Student: The target is a helix-turn-helix transcriptional regulator, and the binder is an 82-residue minibinder. Here are the two starting sequences.

Target: MELFVSIGARLRQERERIGLSQTEFAAIADKAGVAGATRQSQSLYEKGKRMPDAGYLAVVAAAGVDVSYVLTGQRQGGVASAPTQEQDSPLTHEERALLENFRHCSPDTRAAIKATSDALAQRRRKKTG
Starting binder: SMKIPTEEDRRKHRAYRRAYRELRERVAAAETVEALEAILGELQAIFNEIEKSPNPPYFGRVENQLEDLETEAEAKLAEAQQ

Predicted starting complex, target first:
Amino acid sequence: MELFVSIGARLRQERERIGLSQTEFAAIADKAGVAGATRQSQSLYEKGKRMPDAGYLAVVAAAGVDVSYVLTGQRQGGVASAPTQEQDSPLTHEERALLENFRHCSPDTRAAIKATSDALAQRRRKKTG
Amino acid sequence: SMKIPTEEDRRKHRAYRRAYRELRERVAAAETVEALEAILGELQAIFNEIEKSPNPPYFGRVENQLEDLETEAEAKLAEAQQ
Repeated sequence: MELFVSIGARLRQERERIGLSQTEFAAIADKAGVAGATRQSQSLYEKGKRMPDAGYLAVVAAAGVDVSYVLTGQRQGGVASAPTQEQDSPLTHEERALLENFRHCSPDTRAAIKATSDALAQRRRKKTG
Repeated sequence: SMKIPTEEDRRKHRAYRRAYRELRERVAAAETVEALEAILGELQAIFNEIEKSPNPPYFGRVENQLEDLETEAEAKLAEAQQ
């Protein structure tokens, strides 16, 4: 059905926006207790060959998926005539440069950069006084 | 979250990157149902290995590349079956 294919395509778009592979995305659902949450099931959802149930949708919403957009094609971010990016602000020049540098690093270096970034971000959140 | 990669992780990553390059050329050249089904079977095997990995996020970029090939191969398979 064309509707199911459109829903699946928007689900894939949302997963890619979040930056996760199908395996990583399925693992989120599996850890939350969604039965049968495998990479293969995720692939079938995204192709419109299997329709996700409300439990799956609630779980992925908590992970940052805009479920209203997935189901309807409409974002609730609110600027009627201009592109709205309220969930995904446009990248600054600095952010884009960081991503390009990261993409050109070896996988080992990318892992180290990610771990350092996580640690530094957590230090800022703990530093309240 | 991504763990520090082991030597086995790095070896597998190199192997998956080689597989991506080889499969990309095979997808581009494939004209028969049999060739495309073989490619999809190889992709499935790699996806299964990544899913069972103790460090799946480490392979996220190459998995995304392989997912793009899966999509391309499936589209060609549908055309070949018409």

Tutor: Every structure and outcome we discuss comes from a structure prediction model; none of it was measured in a laboratory.

Student: Start with K3A, in the loop at the binder's N-terminus. What happens when that long, charged side chain is cut back to a methyl group?

Tutor: The mutant comes out level with the template in the prediction, so the template stays as it is. Binder K3 only grazes target A111, and A3 has no lasting contact with the target. With so little touching to begin with, there was probably little to lose.

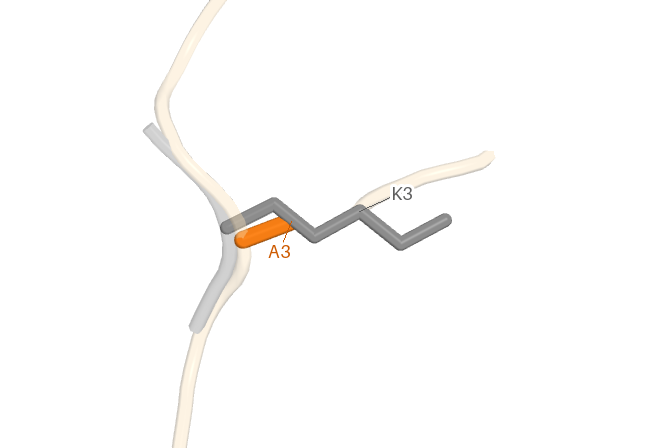
K3A, with the old side chain in gray and the new one in orange; no residue of the target, which would be blue, is close enough to be drawn. Each close-up shows one of several predicted models, with close polar atoms joined by dashes; a bond that most other predictions lack is treated as absent in the text.

Student: Next is E63Y, on the binder's third helix. It swaps a small acid for a large aromatic ring.

Tutor: The modelled interface deteriorates badly, and the change is dropped. In the template, binder E63 packs on target S21 and T23 and hydrogen-bonds to both, including the backbone of T23. With Y63 the model can't settle on how the binder docks, so no new contacts can be read. Tyrosine is bulkier and lacks the carboxylate, so it probably can't replace that compact set of polar contacts.

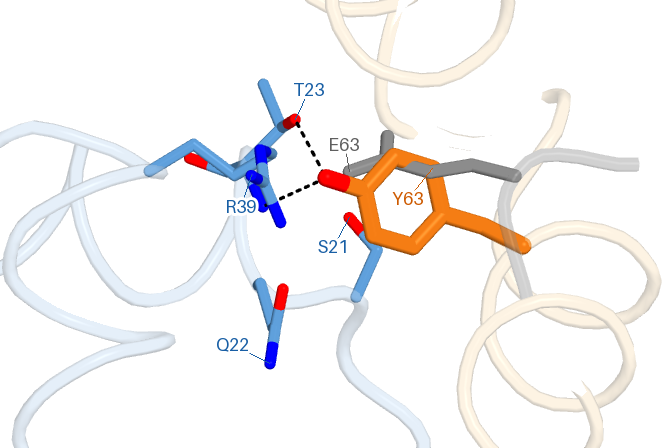
E63Y beside target residues S21, Q22, T23 and R39.

Student: What about E51L, on the second helix? The size is similar, but the charge is gone.

Tutor: It falls far behind the template in the prediction, and E51 stays. That glutamate packs on target T23, and its side chain hydrogen-bonds to the backbone of target R39. L51 leaves the model without a trustworthy docked arrangement. Leucine can't form that hydrogen bond, which may be why it fails.

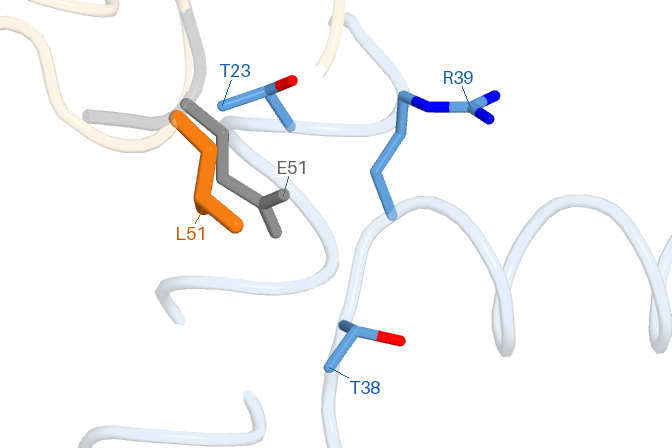
E51L beside target residues T23, T38 and R39.

Student: Then E51K keeps a charge at that position but reverses its sign.

Tutor: This mutant also comes out far behind, so the template is unchanged. The contacts at stake are the same: packing on target T23 and the hydrogen bond to the backbone of R39. Again the predicted docking is too uncertain to interpret. A positive side chain near target R39 probably adds repulsion.

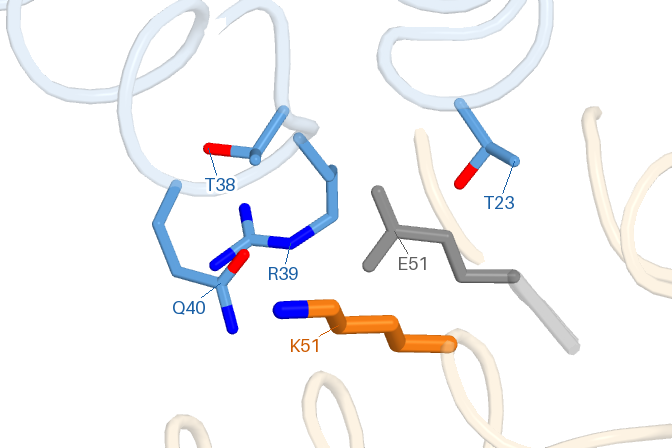
E51K beside target residues T23, T38, R39 and Q40.

Student: And E51W, which puts a wide aromatic side chain there?

Tutor: That one is about even with the template in the prediction, so E51 is kept. The hydrogen bond to the R39 backbone disappears, but W51 packs across target T23, A26, A27, D30, A37 and T38, and binder I50 now packs on T23 too. The broad contact surface probably makes up for the lost polar contact, without adding a net gain.

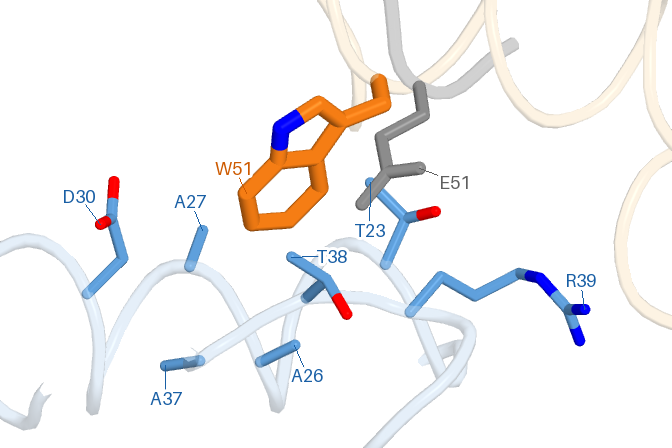
E51W beside target residues T23, A26, A27, D30, A37, T38 and R39.

Student: Now F47L, also on helix 2. One hydrophobic side chain replaces another.

Tutor: The mutant comes out behind in the prediction, and F47 remains. Both side chains pack on target R39, so the list of contacts doesn't separate them. Leucine has no aromatic ring and is smaller, so it may cover the arginine less well.

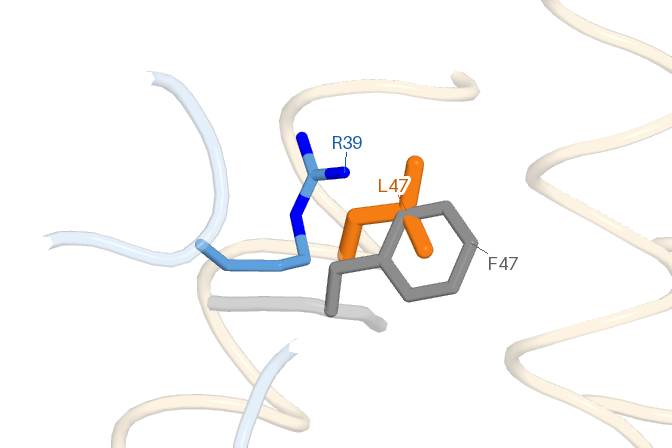
F47L beside target residue R39.

Student: R10K, on helix 1, keeps the positive charge. Does the exact side chain matter?

Tutor: Hardly at all: the mutant and the template are nearly tied in the prediction, and R10 stays. Binder R10 forms a salt bridge with target D108, while K10 holds no steady contact. Since losing the salt bridge costs so little, it probably adds little to the predicted binding.

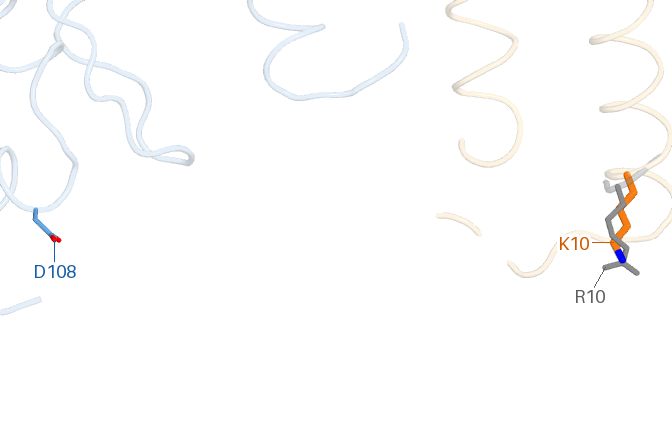
R10K beside target residue D108.

Student: Back to position 51 with E51R, a longer positive side chain.

Tutor: The modelled interface deteriorates severely, and the change isn't carried forward. E51's packing on target T23 and its hydrogen bond to the R39 backbone are again at risk, and the model finds no docking it can stand behind. As with lysine, the likely problem is a positive charge close to target R39.

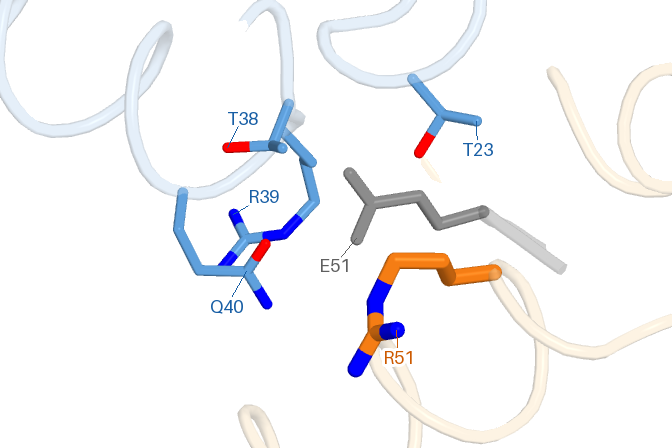
E51R beside target residues T23, T38, R39 and Q40.

Student: Y58H sits near the start of helix 3. It trades a phenol for a smaller, more polar ring.

Tutor: There is no real difference from the template in the prediction, so Y58 stays. Y58 packs on target P107 and hydrogen-bonds to D108, and H58 keeps neither contact. Elsewhere, binder N64 gains a hydrogen bond to target R15. That may offset the loss, or the contacts at P107 and D108 may simply count for little.

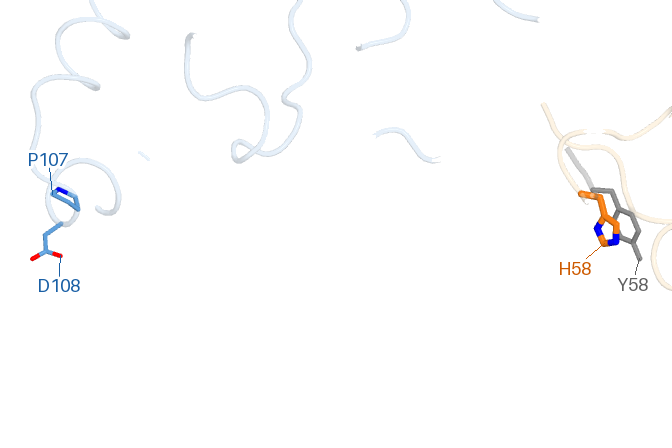
Y58H beside target residues P107 and D108.

Student: E70Q, further along helix 3, keeps the shape but removes the charge.

Tutor: It comes out behind the template in the prediction, and E70 is retained. The glutamate forms salt bridges with target R39 and K47, whereas Q70 has only a hydrogen bond to K47. Binder E67 also loses its salt bridge with target R15. A neutral side chain probably suits this positively charged patch less well.

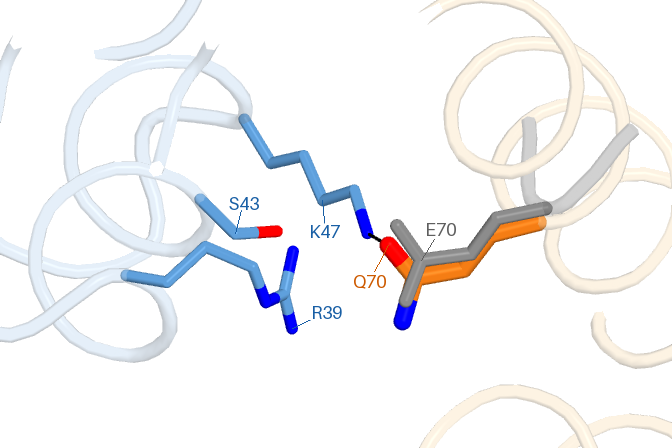
E70Q beside target residues R39, S43 and K47.

Student: P56Y is at the beginning of helix 3. What does a large aromatic side chain do there?

Tutor: The mutant comes out ahead in the prediction, so P56Y joins the template. P56 scarcely reaches target T23, while Y56 packs on T23, E24 and A27. The larger aromatic surface probably fills space that proline left unused.

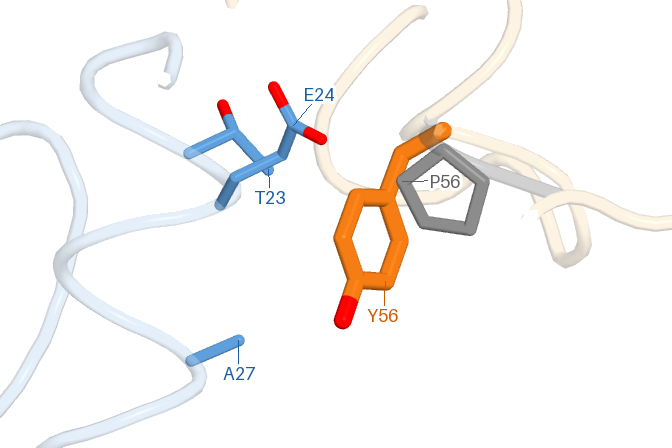
P56Y beside target residues T23, E24 and A27.

Student: With Y56 in place, the next change is D68T on helix 3, from an acid to a small, uncharged side chain.

Tutor: The modelled interface improves again, and D68T is carried forward with P56Y. This costs a contact: D68 forms a salt bridge with target R12, while T68 touches nothing steadily. But D68 also sits near target E16, another negative charge, and easing that repulsion may outweigh the lost salt bridge. Binder E63 also gains packing on target T23.

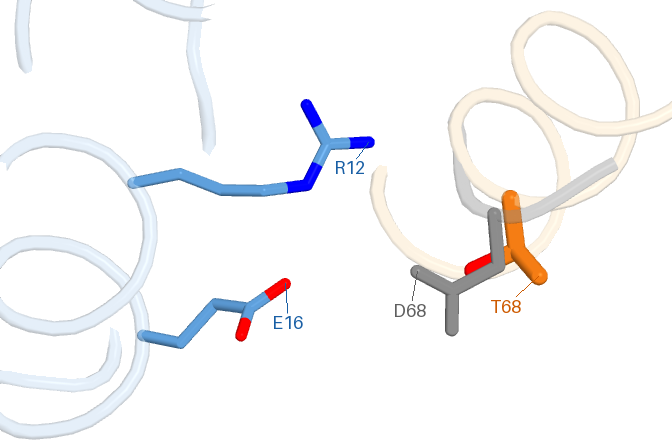
D68T beside target residues R12 and E16.

Student: If an aromatic side chain can sit at position 56, what about Y56W?

Tutor: It drops far behind the template in the prediction, so Y56 stays. The tyrosine packs on target T23, E24 and A27, but with W56 the docked position is no longer predicted with any confidence. Tryptophan's extra bulk may not fit, though the contacts can't confirm that.

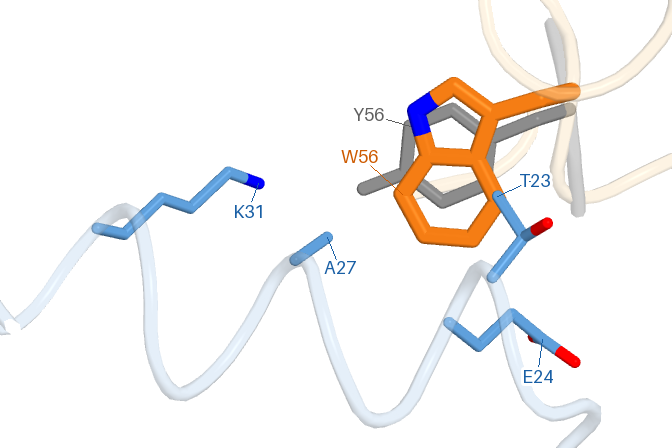
Y56W, laid onto the earlier design's pose, beside target residues T23, E24, A27 and K31.

Student: F47H returns to helix 2. The ring is still aromatic, but more polar.

Tutor: The mutant comes out far behind, and F47 is kept. H47 still packs on target R39, as F47 does, so that contact alone doesn't explain the drop. Binder E63 also loses its hydrogen bond to the backbone of target T23. Histidine's greater polarity probably makes it a poorer partner for this packing.

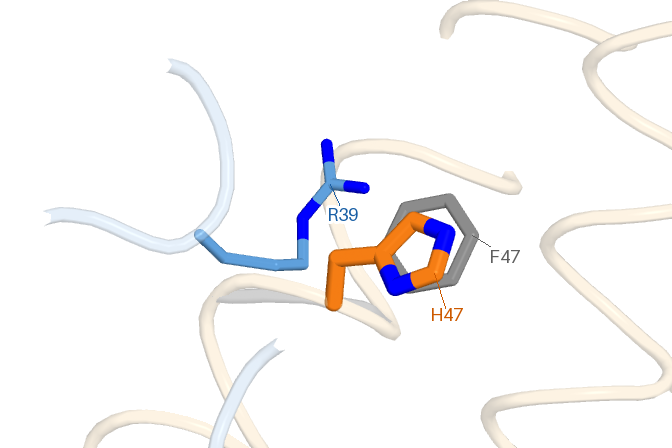
F47H beside target residue R39, with the old binder laid onto the new pose.

Student: And E63I, which puts a branched hydrophobic side chain where the glutamate was?

Tutor: The modelled interface deteriorates sharply, and E63 stays. Its hydrogen bonds to target S21 and T23 are something isoleucine's side chain cannot make. The model gives no dependable docking for I63. Losing that polar partner is the likely reason, and it would fit the tyrosine result here too.

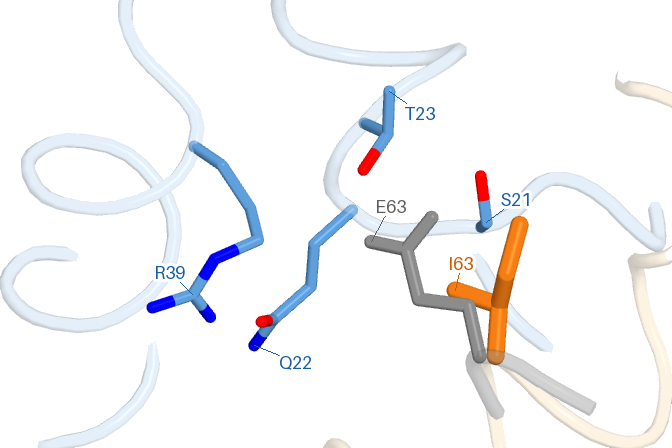
E63I beside target residues S21, Q22, T23 and R39.

Student: F47N makes position 47 small and polar.

Tutor: It comes out far behind the template in the prediction, so the phenylalanine remains. F47 packs on target R39; with N47, the placement of the binder becomes unreliable. Asparagine offers much less hydrophobic surface, which probably weakens the packing.

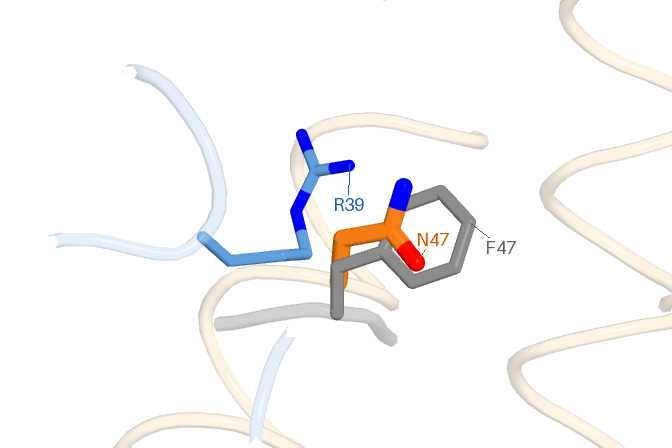
F47N beside target residue R39.

Student: E51D looks like the gentlest change at 51: the same charge on a slightly shorter side chain.

Tutor: Even so, the mutant lands far behind in the prediction, and E51 is kept. The glutamate packs on target T23 and hydrogen-bonds to the R39 backbone, but D51 makes only marginal contact with either residue. Binder N64 gains a hydrogen bond to target R15, which doesn't rescue the design. The shorter side chain probably can't reach well enough.

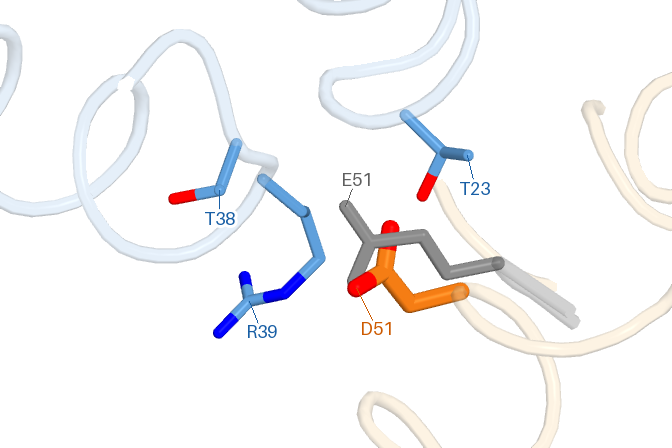
E51D beside target residues T23, T38 and R39.

Student: T71Y, on helix 3, replaces a small polar side chain with a large aromatic one.

Tutor: This mutant comes out ahead in the prediction, and T71Y enters the template. T71's hydrogen bond to target R12 gives way to Y71 packing on R12 and K47. Binder E70 loses its salt bridge with target R39 but keeps the one with K47. The broader packing probably more than pays for those losses.

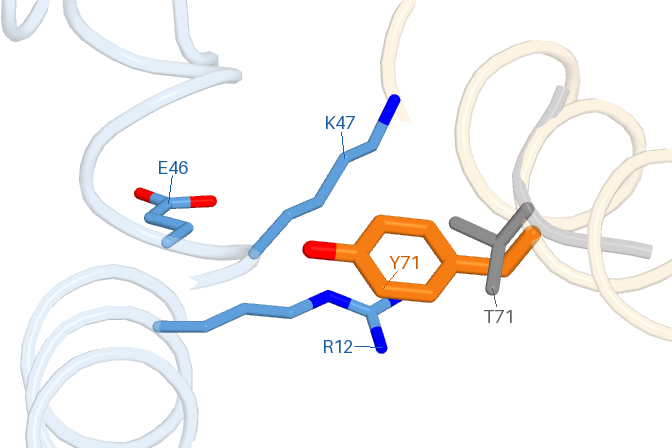
T71Y beside target residues R12, E46 and K47.

Student: So which design is best overall?

Tutor: The one carrying P56Y+D68T+T71Y, which is predicted to be far better than the starting binder, with a confidently modelled interface.

Final binder: SMKIPTEEDRRKHRAYRRAYRELRERVAAAETVEALEAILGELQAIFNEIEKSPNYPYFGRVENQLETLEYEAEAKLAEAQQ

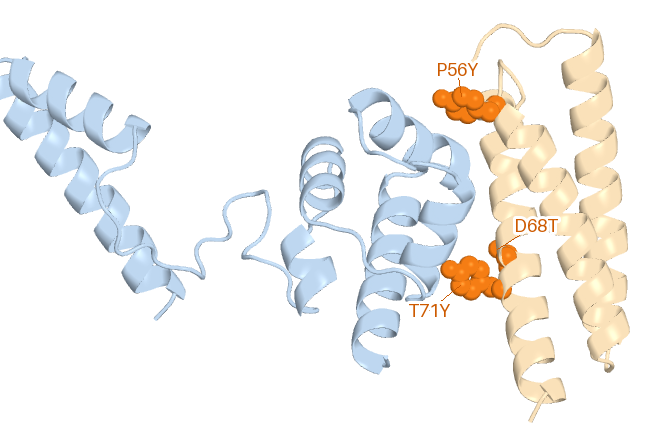
The whole final complex, with the target in pale blue, the binder in pale orange, and the side chains that differ from the start as orange spheres.

Student: What does this target want from a binder?

Tutor: The predictions favor a precise acidic and aromatic surface on helices 2 and 3.

At binder position 51, glutamate suits target T23 and the R39 backbone. Tryptophan roughly matches it, but leucine, lysine, arginine and the shorter aspartate should be avoided. Position 63 favors glutamate for its hydrogen bonds to target S21 and T23, not tyrosine or isoleucine.

Position 47 needs phenylalanine against target R39: leucine is worse, and polar histidine and asparagine are much worse. Tyrosine is favored at 56, over target T23, E24 and A27, but tryptophan isn't. Tyrosine is also favored at 71, across R12 and K47.

Acids suit the basic patch where they meet positive charges. E70 pairs with target K47 and outperforms glutamine, though that change also disturbed E67. E67 and E74 form salt bridges too, but neither was varied. Near target E16, an extra acid may hurt, as D68T suggests.

Positions 3, 10 and 58, which face target residues 107 to 111, tolerated the single changes tried, so the predictions give little reason to focus there.